# Side-chain swaps in a nanobody modelled against a HigA antitoxin

The target was a HigA-family addiction module antidote protein from Anaerolineaceae: MIEKGMVTPVHPGEVIREEFLKPLGISQAKLALQMRVPQQRINEIVNGKRAITADTALRLAIVFEGTTPEFWMSLQTKYDIRMEKRKRGDQIAREAIPFEIHR

The starting binder was a 118-residue nanobody: EVQLQESGGGLVQAGGSLRLSCAASGSRTFIYIKGWYRQAPGKQREVVAVIELLSITNYVDSVKGRFTISRDNAKNTVYLQMNSLKPEDTAVYYCNVVLADPRNTEEWGKGTLVTVSS

The two are predicted to dock like this:
Amino acid sequence: MIEKGMVTPVHPGEVIREEFLKPLGISQAKLALQMRVPQQRINEIVNGKRAITADTALRLAIVFEGTTPEFWMSLQTKYDIRMEKRKRGDQIAREAIPFEIHR
Amino acid sequence: EVQLQESGGGLVQAGGSLRLSCAASGSRTFIYIKGWYRQAPGKQREVVAVIELLSITNYVDSVKGRFTISRDNAKNTVYLQMNSLKPEDTAVYYCNVVLADPRNTEEWGKGTLVTVSS
């Protein structure tokens, strides 16, 4: 059953490459120039080797009008949670203890 | 503000095909999820298909293998190719989009009627 609002977690770097750079014909070097960041940062993000920080999210929202820092951070957050669930989800579920709500 | 224009609905015989289109205009905000929902008379609106970032798609089981959602980002348009239509597919079909604003605002089209006769 498909639920409304379901979003598959993807690395934000793939979104930058596939939804923005390729369709707009923008190189990583040009993106780095417009963002005023080192090209290596962009390369690592696009290749999935570096997370998007708040600083990067703010710069992305400026250069890609129509996006927000919150949009970029939510992509990173969803990705991080998905990856952690795959890595340690069963362990965390076994060891974390919910508070008792009954009094 | 986003304006959604659906087209492609109509009357078709069972076993036939239709292609729905939904064009988005006026958006200053990036659209990152697009979908098709339907509502039959007396029923709740249900999801039919969604297409997300990187063209990741999901379908309700009843349409898998028969319906295909796709998009054309250059035209800011989402499509629903409906094949092997059944009378049970009769409904008003709605376009839905999710915006990349802080509240993840949803916008809905006005709907297009699809009637499948036996």

The site combined target helix residues (E14, V15, E18, E19, F20, E70, F71, L75) with loops at the N-terminus and at E65–T68. The binder's CDR1 and CDR3 met around target F71, while CDR2 lay along V7–E19. Both chains are numbered sequentially, without an antibody numbering scheme.

Every structure and outcome here was computed, and none was measured. Each candidate was compared with the reference, the best design up to that point. All swaps were in the binder.

## Y32I + L53M

Y32 in CDR1 rested on target F71, and L53 in CDR2 on V15, E19 and L75. The candidate ranked level with the starting design, which remained the reference. I32 added V7 and M53 traded L75 for F71, but binder I33 and E52 stopped packing on V7, so gains and losses may have cancelled.

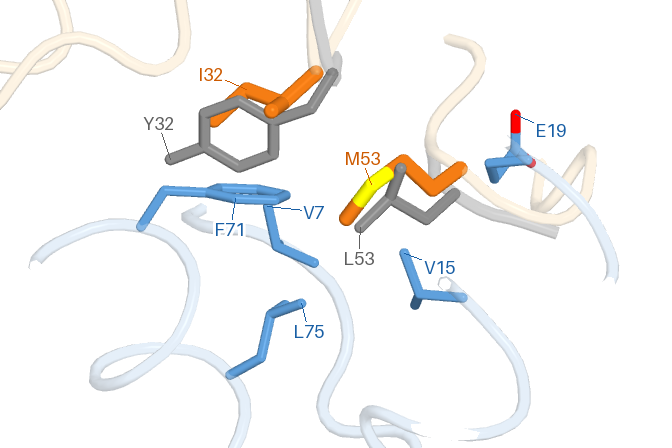
Y32I + L53M near target V7, V15, E19 and F71, with old side chains gray, new ones orange and target residues blue. Here and below, any dashes link polar atoms that lie close in one sampled model; the text counts only contacts that most of the models share.

## L53S + Y59V

L53 lay against target V15, E19 and L75, while Y59 in CDR2 only grazed I2. The pair scored below the reference and was dropped. No reliable pose emerged. A small, polar serine probably covers this largely nonpolar patch poorly, although Y59V may have contributed.

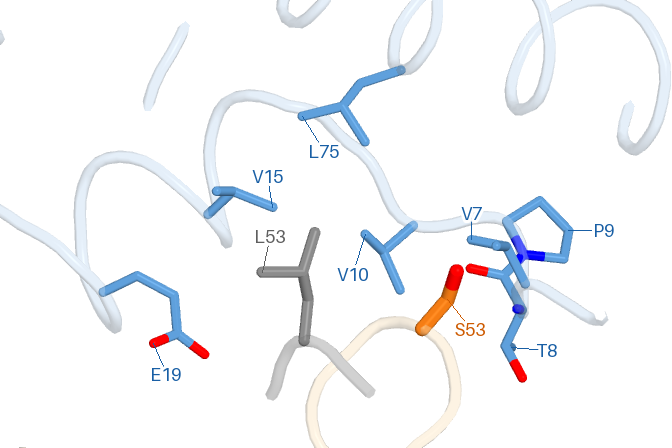
L53S, overlaid on the earlier pose, near target V15, E19 and L75.

## Y32K

Y32 leaned on target F71. Lysine was predicted to strengthen binding, and this candidate became the reference. K32 still met F71, as lysine's long hydrocarbon stem allows, and binder L54 gained V15. A slight resettling of the interface may have helped, but the contacts gave no clear cause.

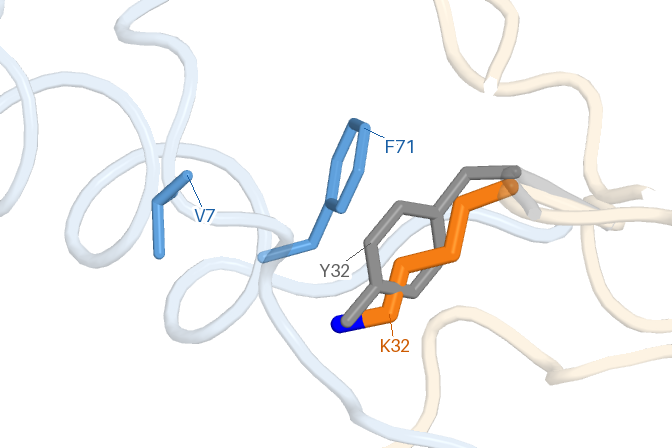
Y32K near target V7 and F71.

## I56V

I56 in CDR2 packed against target T8. The swap brought a predicted loss and was not kept. V56 made no lasting target contact, suggesting that isoleucine's extra carbon was needed to reach T8.

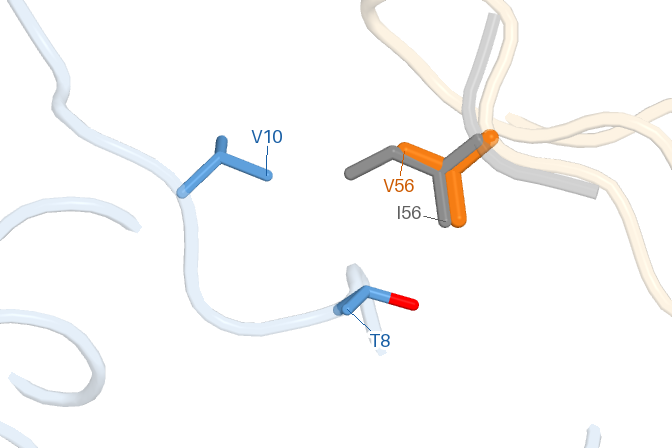
I56V near target T8 and V10.

## I33V + N58K

In the reference, I33 in CDR1 only brushed target G5 and M6, and N58 in CDR2 brushed M6. The candidate ranked better, and both swaps were carried forward. K58 packed on I2 and hydrogen-bonded to T8 and the M6 backbone, while V33 had no stable contact and binder N73 lost its bond to E19. Lysine's reach is the likelier explanation, though neither swap was tested alone.

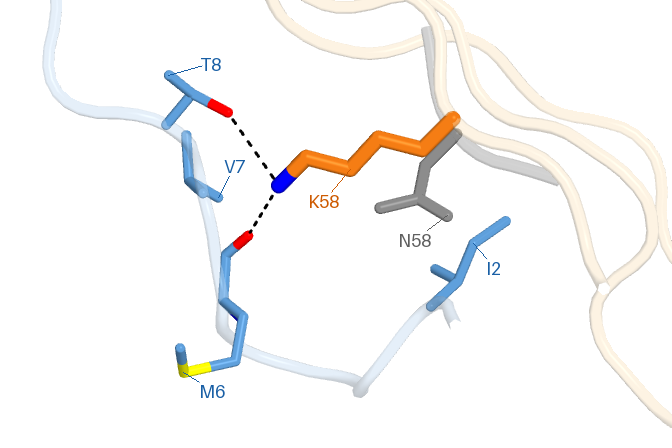
N58K near target I2, M6 and T8.

## S55D + P102H

S55 in CDR2 sat at the edge of target E19, and P102 in CDR3 packed on E70. The pair scored far below the reference and was set aside. D55 stayed marginal, H102 only skimmed T68 and E70, and framework V47 lost I2. These modest changes did not explain so large a drop.

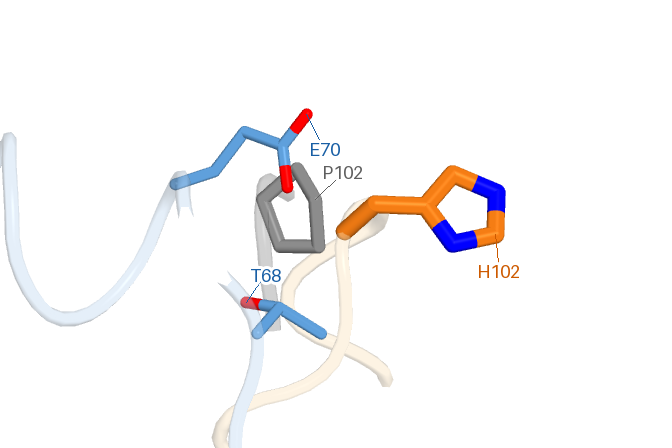
P102H near target T68 and E70.

## T29S + P102H

T29 in CDR1 lightly touched target G66, and P102 lay on E70. The ranking hardly moved, so the reference stood. S29 remained peripheral, while H102 packed on T68 and hydrogen-bonded to E70. Binder N73 regained E19, but A100 lost its backbone bond to T68, possibly an even exchange.

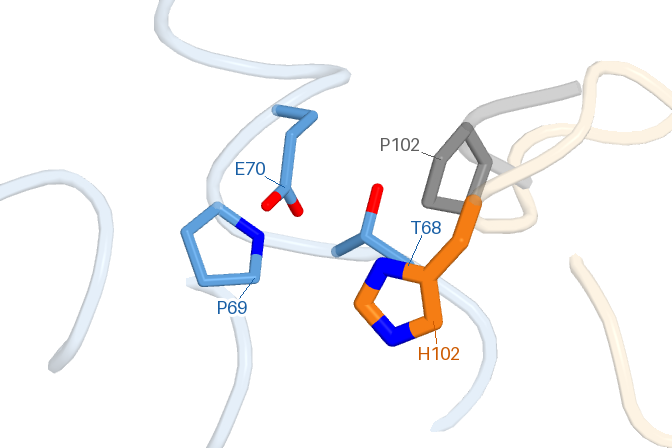
P102H near target T68, P69 and E70.

## K32F + L53M

K32 contacted target F71, and L53 now contacted V15, E19 and F71. The candidate scored on a par with the reference and was not adopted. F32 kept F71, M53 added L75, and binder P102 reached T68. The extra packing brought no net predicted benefit.

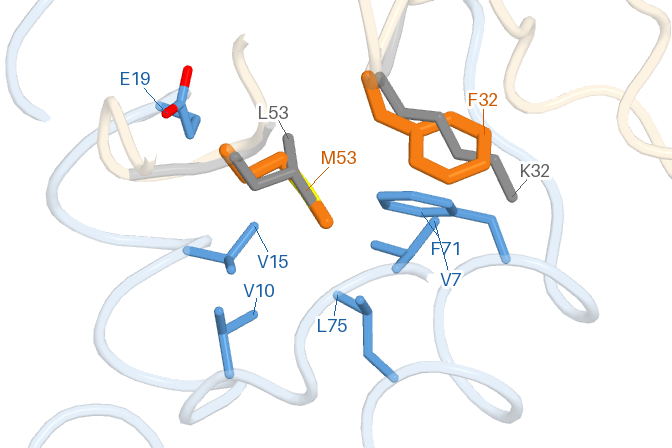
K32F + L53M near target V15, E19, F71 and L75.

## L53M

The same L53, against target V15, E19 and F71, was swapped alone. Methionine was predicted to weaken binding, and leucine stayed. Yet M53 added L75, binder R28 formed a salt bridge with E65, and F30 and E106 gained packing on E19 and K4. The contacts did not account for the loss. Methionine's flexibility may carry a cost that the position 32 swaps had offset in the earlier pairs.

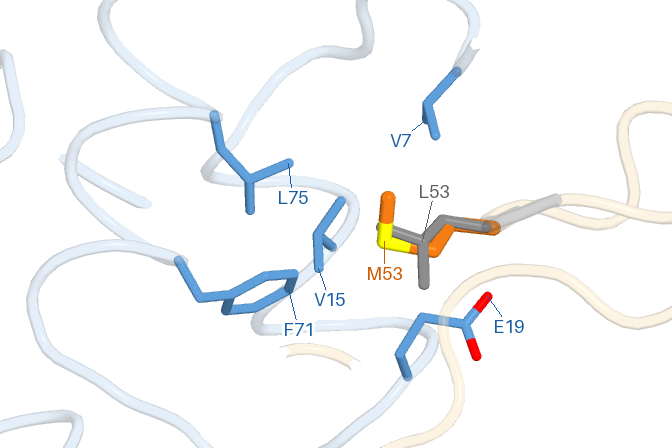
L53M near target V15, E19, F71 and L75.

## E52N

E52 in CDR2 packed on target V7 and hydrogen-bonded to both the backbone and side chain of T8. The candidate ranked far worse and was discarded. Its pose could not be predicted with confidence. Asparagine is shorter and uncharged, and probably could not reproduce glutamate's hold on T8.

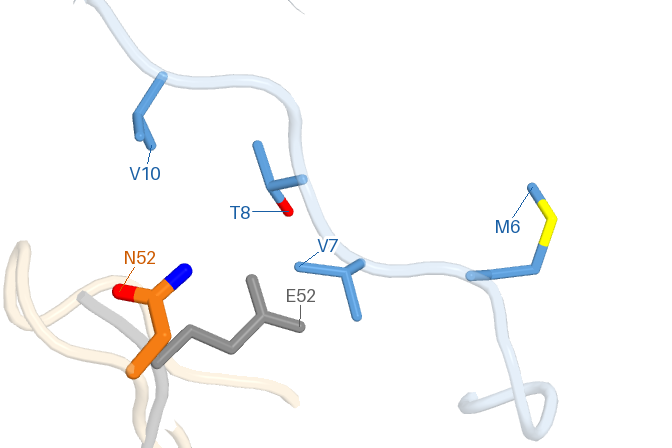
E52N, overlaid on the earlier pose, near target V7 and T8.

## T29V + A100V

T29 grazed target G66, while A100 in CDR3 packed on F71 and bonded to T68 through its backbone. The result was a predicted loss, leaving the reference in place. V29 stayed peripheral. V100 packed on T67 and F71 but lacked the T68 bond, perhaps because its branched side chain displaced the backbone.

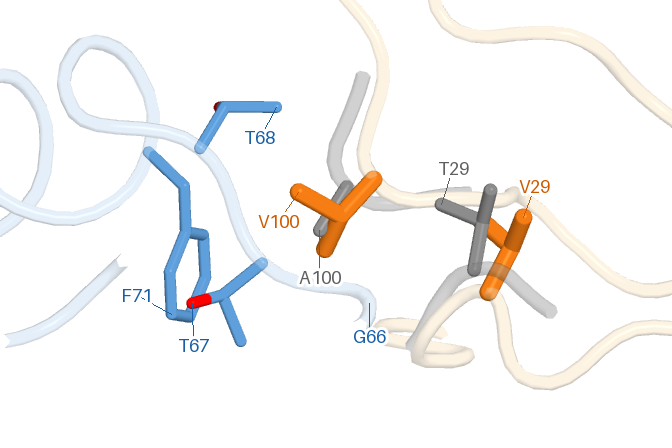
T29V + A100V near target G66, T67, T68 and F71.

## L54P + S55A

L54 in CDR2 covered target V10, E14, V15 and E18, and its backbone hydrogen-bonded to E19, which S55 only skirted. The pair scored far below the reference and was dropped. The model found no dependable pose. Proline is the likelier cause, since it has less reach and no backbone NH to donate to E19.

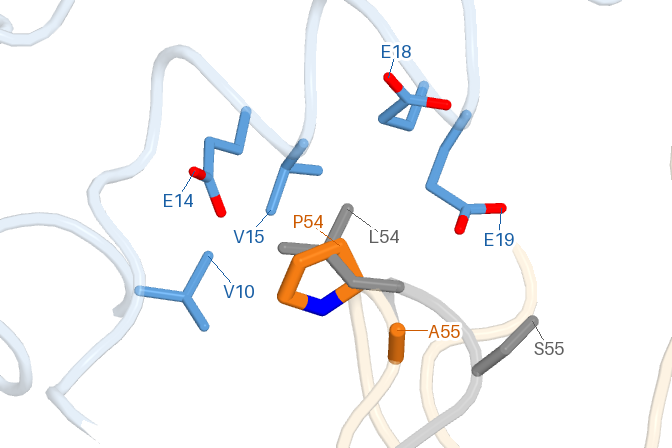
L54P + S55A near target V10, E14, V15, E18 and E19.

## L54I + E106P

L54 occupied the target's V10–E19 patch, and E106 in CDR3 formed a salt bridge with K4. A large predicted loss ruled the pair out. The pose was again uncertain. Isoleucine branches closer to the backbone and may fit poorly, while proline removes the charge and constrains CDR3. Either could have been responsible.

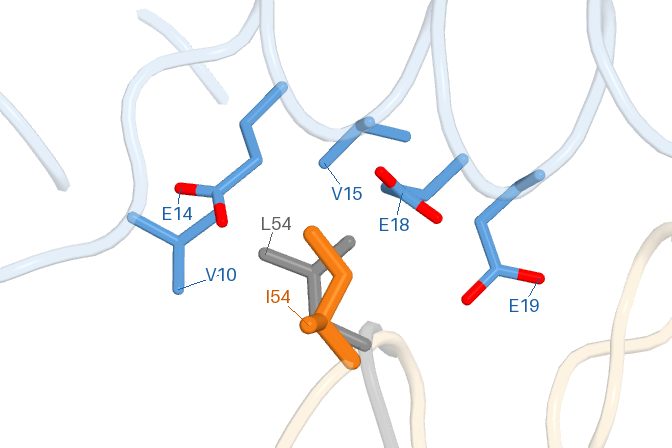
L54I near target V10, E14, V15, E18 and E19.

## P102H

P102, resting on target E70, was swapped by itself. The candidate ranked about level with the reference and was not kept. H102 made only glancing contact with T68 and E70, suggesting that packing here mattered little. Histidine alone therefore did not explain the drop seen with S55D + P102H.

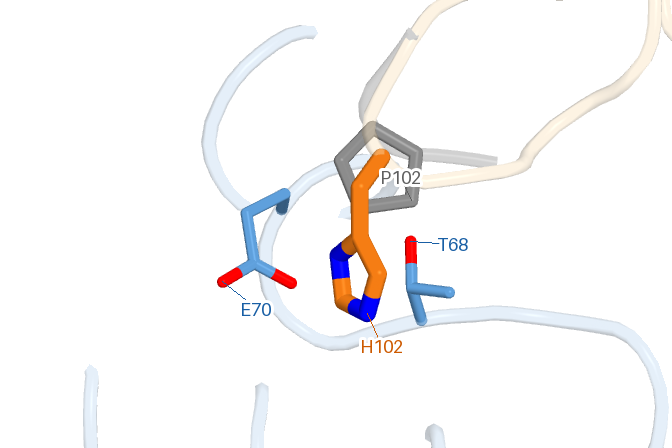
P102H near target T68 and E70.

## L54P + K58E

L54 packed on the target's V10–E18 surface and bonded to E19, while K58 engaged I2, M6 and T8. The candidate ranked far worse and was discarded. As with the earlier proline, no trustworthy pose was found. Glutamate also cannot donate lysine's hydrogen bonds, so both swaps may have hurt.

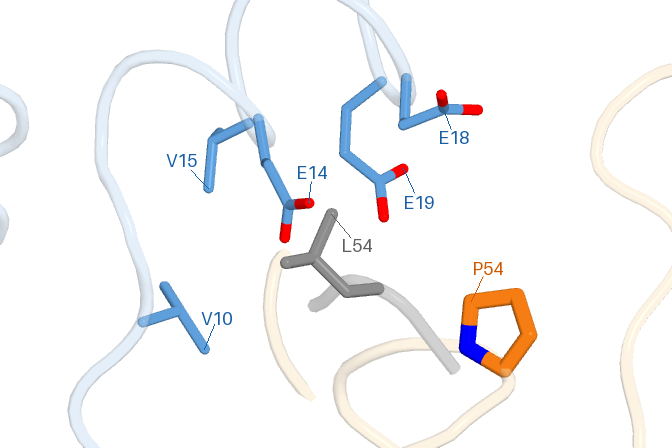
L54P, overlaid on the earlier pose, near target V10, V15, E18 and E19.

## K32F + S55D

K32 lay on target F71, and S55 was at the fringe of E19. The pair scored above the reference and replaced it. F32 kept F71 and D55 remained marginal, while binder R28 formed a salt bridge with E65 and P102 reached T68. Phenylalanine plausibly suits its aromatic neighbor, but neither swap was isolated. S55D had also appeared in a large loss, so its effect may depend on context.

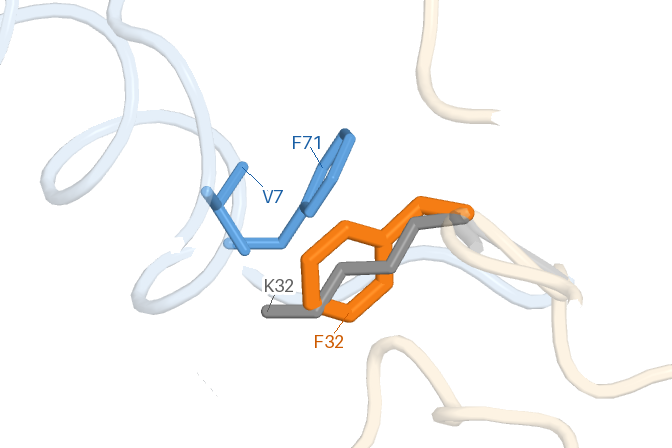
K32F near target V7 and F71.

## E52L + Y59W

E52 packed on target V7 and hydrogen-bonded to T8, whereas Y59 scarcely met I2. The swaps were predicted to weaken binding greatly and were not kept. No pose was reliable. Leucine's side chain cannot hydrogen-bond, which fits the earlier sensitivity of position 52, although the bulky tryptophan may have added to the loss.

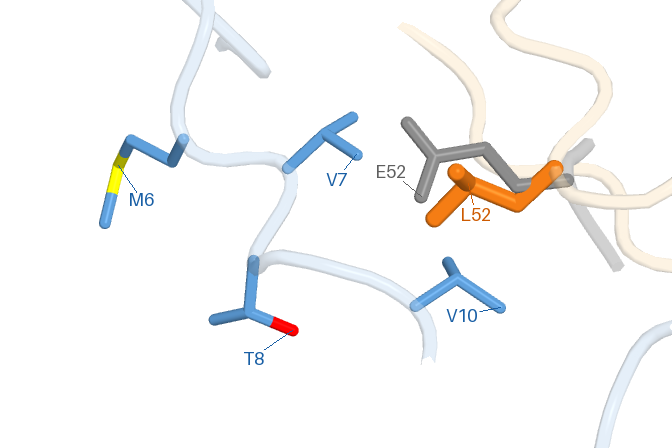
E52L near target V7 and T8.

## F30T + Y59V

F30 in CDR1 packed on target F20, T67 and F71 and made a backbone-to-backbone bond with G66, while Y59 brushed I2. The candidate scored far below the reference, which was retained. T30 kept that bond and added a side-chain bond to the G66 backbone, but lost the ring's packing. V59 stayed peripheral. Binder F32 and E52 gained packing on V7 and T8, while A100 lost its T68 bond and P102 lost E70. Removing the ring was probably the main cost.

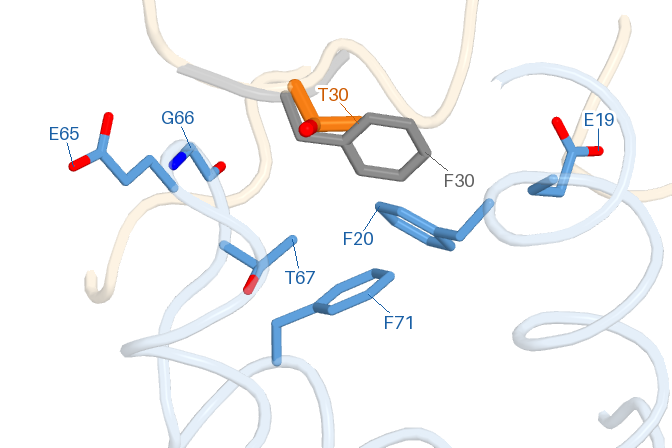
F30T near target F20, G66, T67 and F71.

## E52Q + I56V

E52 bonded to the backbone and side chain of target T8, on which I56 also packed. The pair ranked worse and was dropped. Q52 packed on V7 and T8 and kept only the bond to T8's backbone, while V56 just grazed T8 and V10. Binder V33 gained V7 and Y37 gained M1, but K58 lost I2. Because I56V had already ranked worse alone, glutamine's share was unclear.

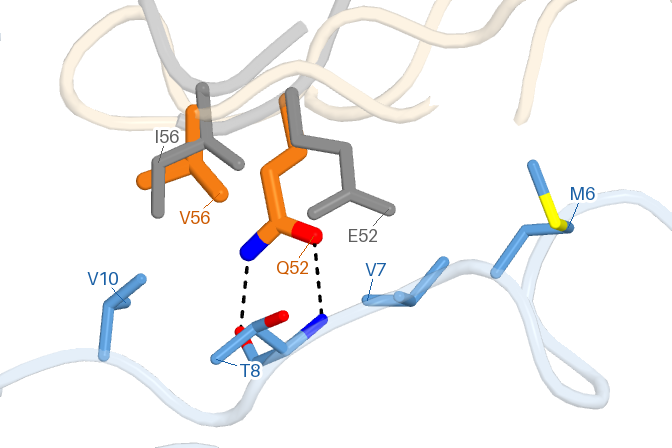
E52Q + I56V near target V7, T8 and V10.

## The final design

The best design overall came from the K32F + S55D candidate and differed from the start by Y32F + I33V + S55D + N58K. It ranked far better than the start, with a confidently predicted interface.

Final sequence: EVQLQESGGGLVQAGGSLRLSCAASGSRTFIFVKGWYRQAPGKQREVVAVIELLDITKYVDSVKGRFTISRDNAKNTVYLQMNSLKPEDTAVYYCNVVLADPRNTEEWGKGTLVTVSS

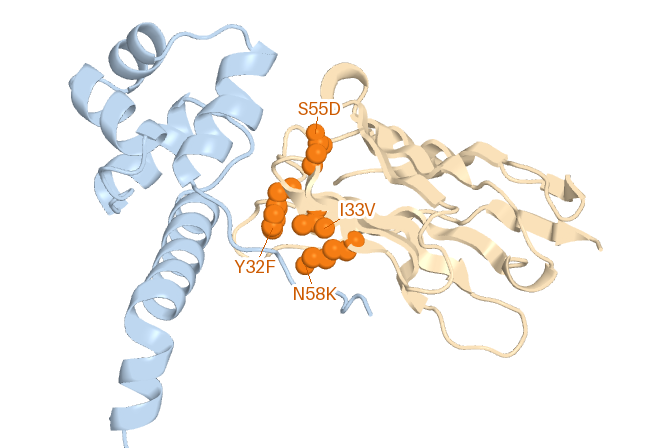
The final complex, with the target pale blue, the binder pale orange and side chains that differ from the start as orange spheres.

## What the predictions favor

The predictions favored nonpolar cover around target F71 and V15. Binder F30 supplied a ring against F20, T67 and F71, and the small A100 sat beside F71 with its backbone bonded to T68. Position 32 accepted several side chains that could rest on F71. Leucine was preferred at 53 and 54, with the L54 backbone bonding to E19 alongside framework R71 and N73.

The target's N-terminal loop favored reach and hydrogen bonding: glutamate at binder position 52 and isoleucine at 56 against T8, and probably lysine at 58 against I2 and T8. Salt bridges from binder R28 to E65 and from E106 to K4 completed the interface. Binder positions 29 and 102 appeared more tolerant.

The predictions argued against shortening E52 or I56, replacing L53 with methionine alone and, on evidence from paired swaps, placing proline at 54, removing the F30 ring or enlarging A100. Added contacts did not by themselves mean a predicted gain.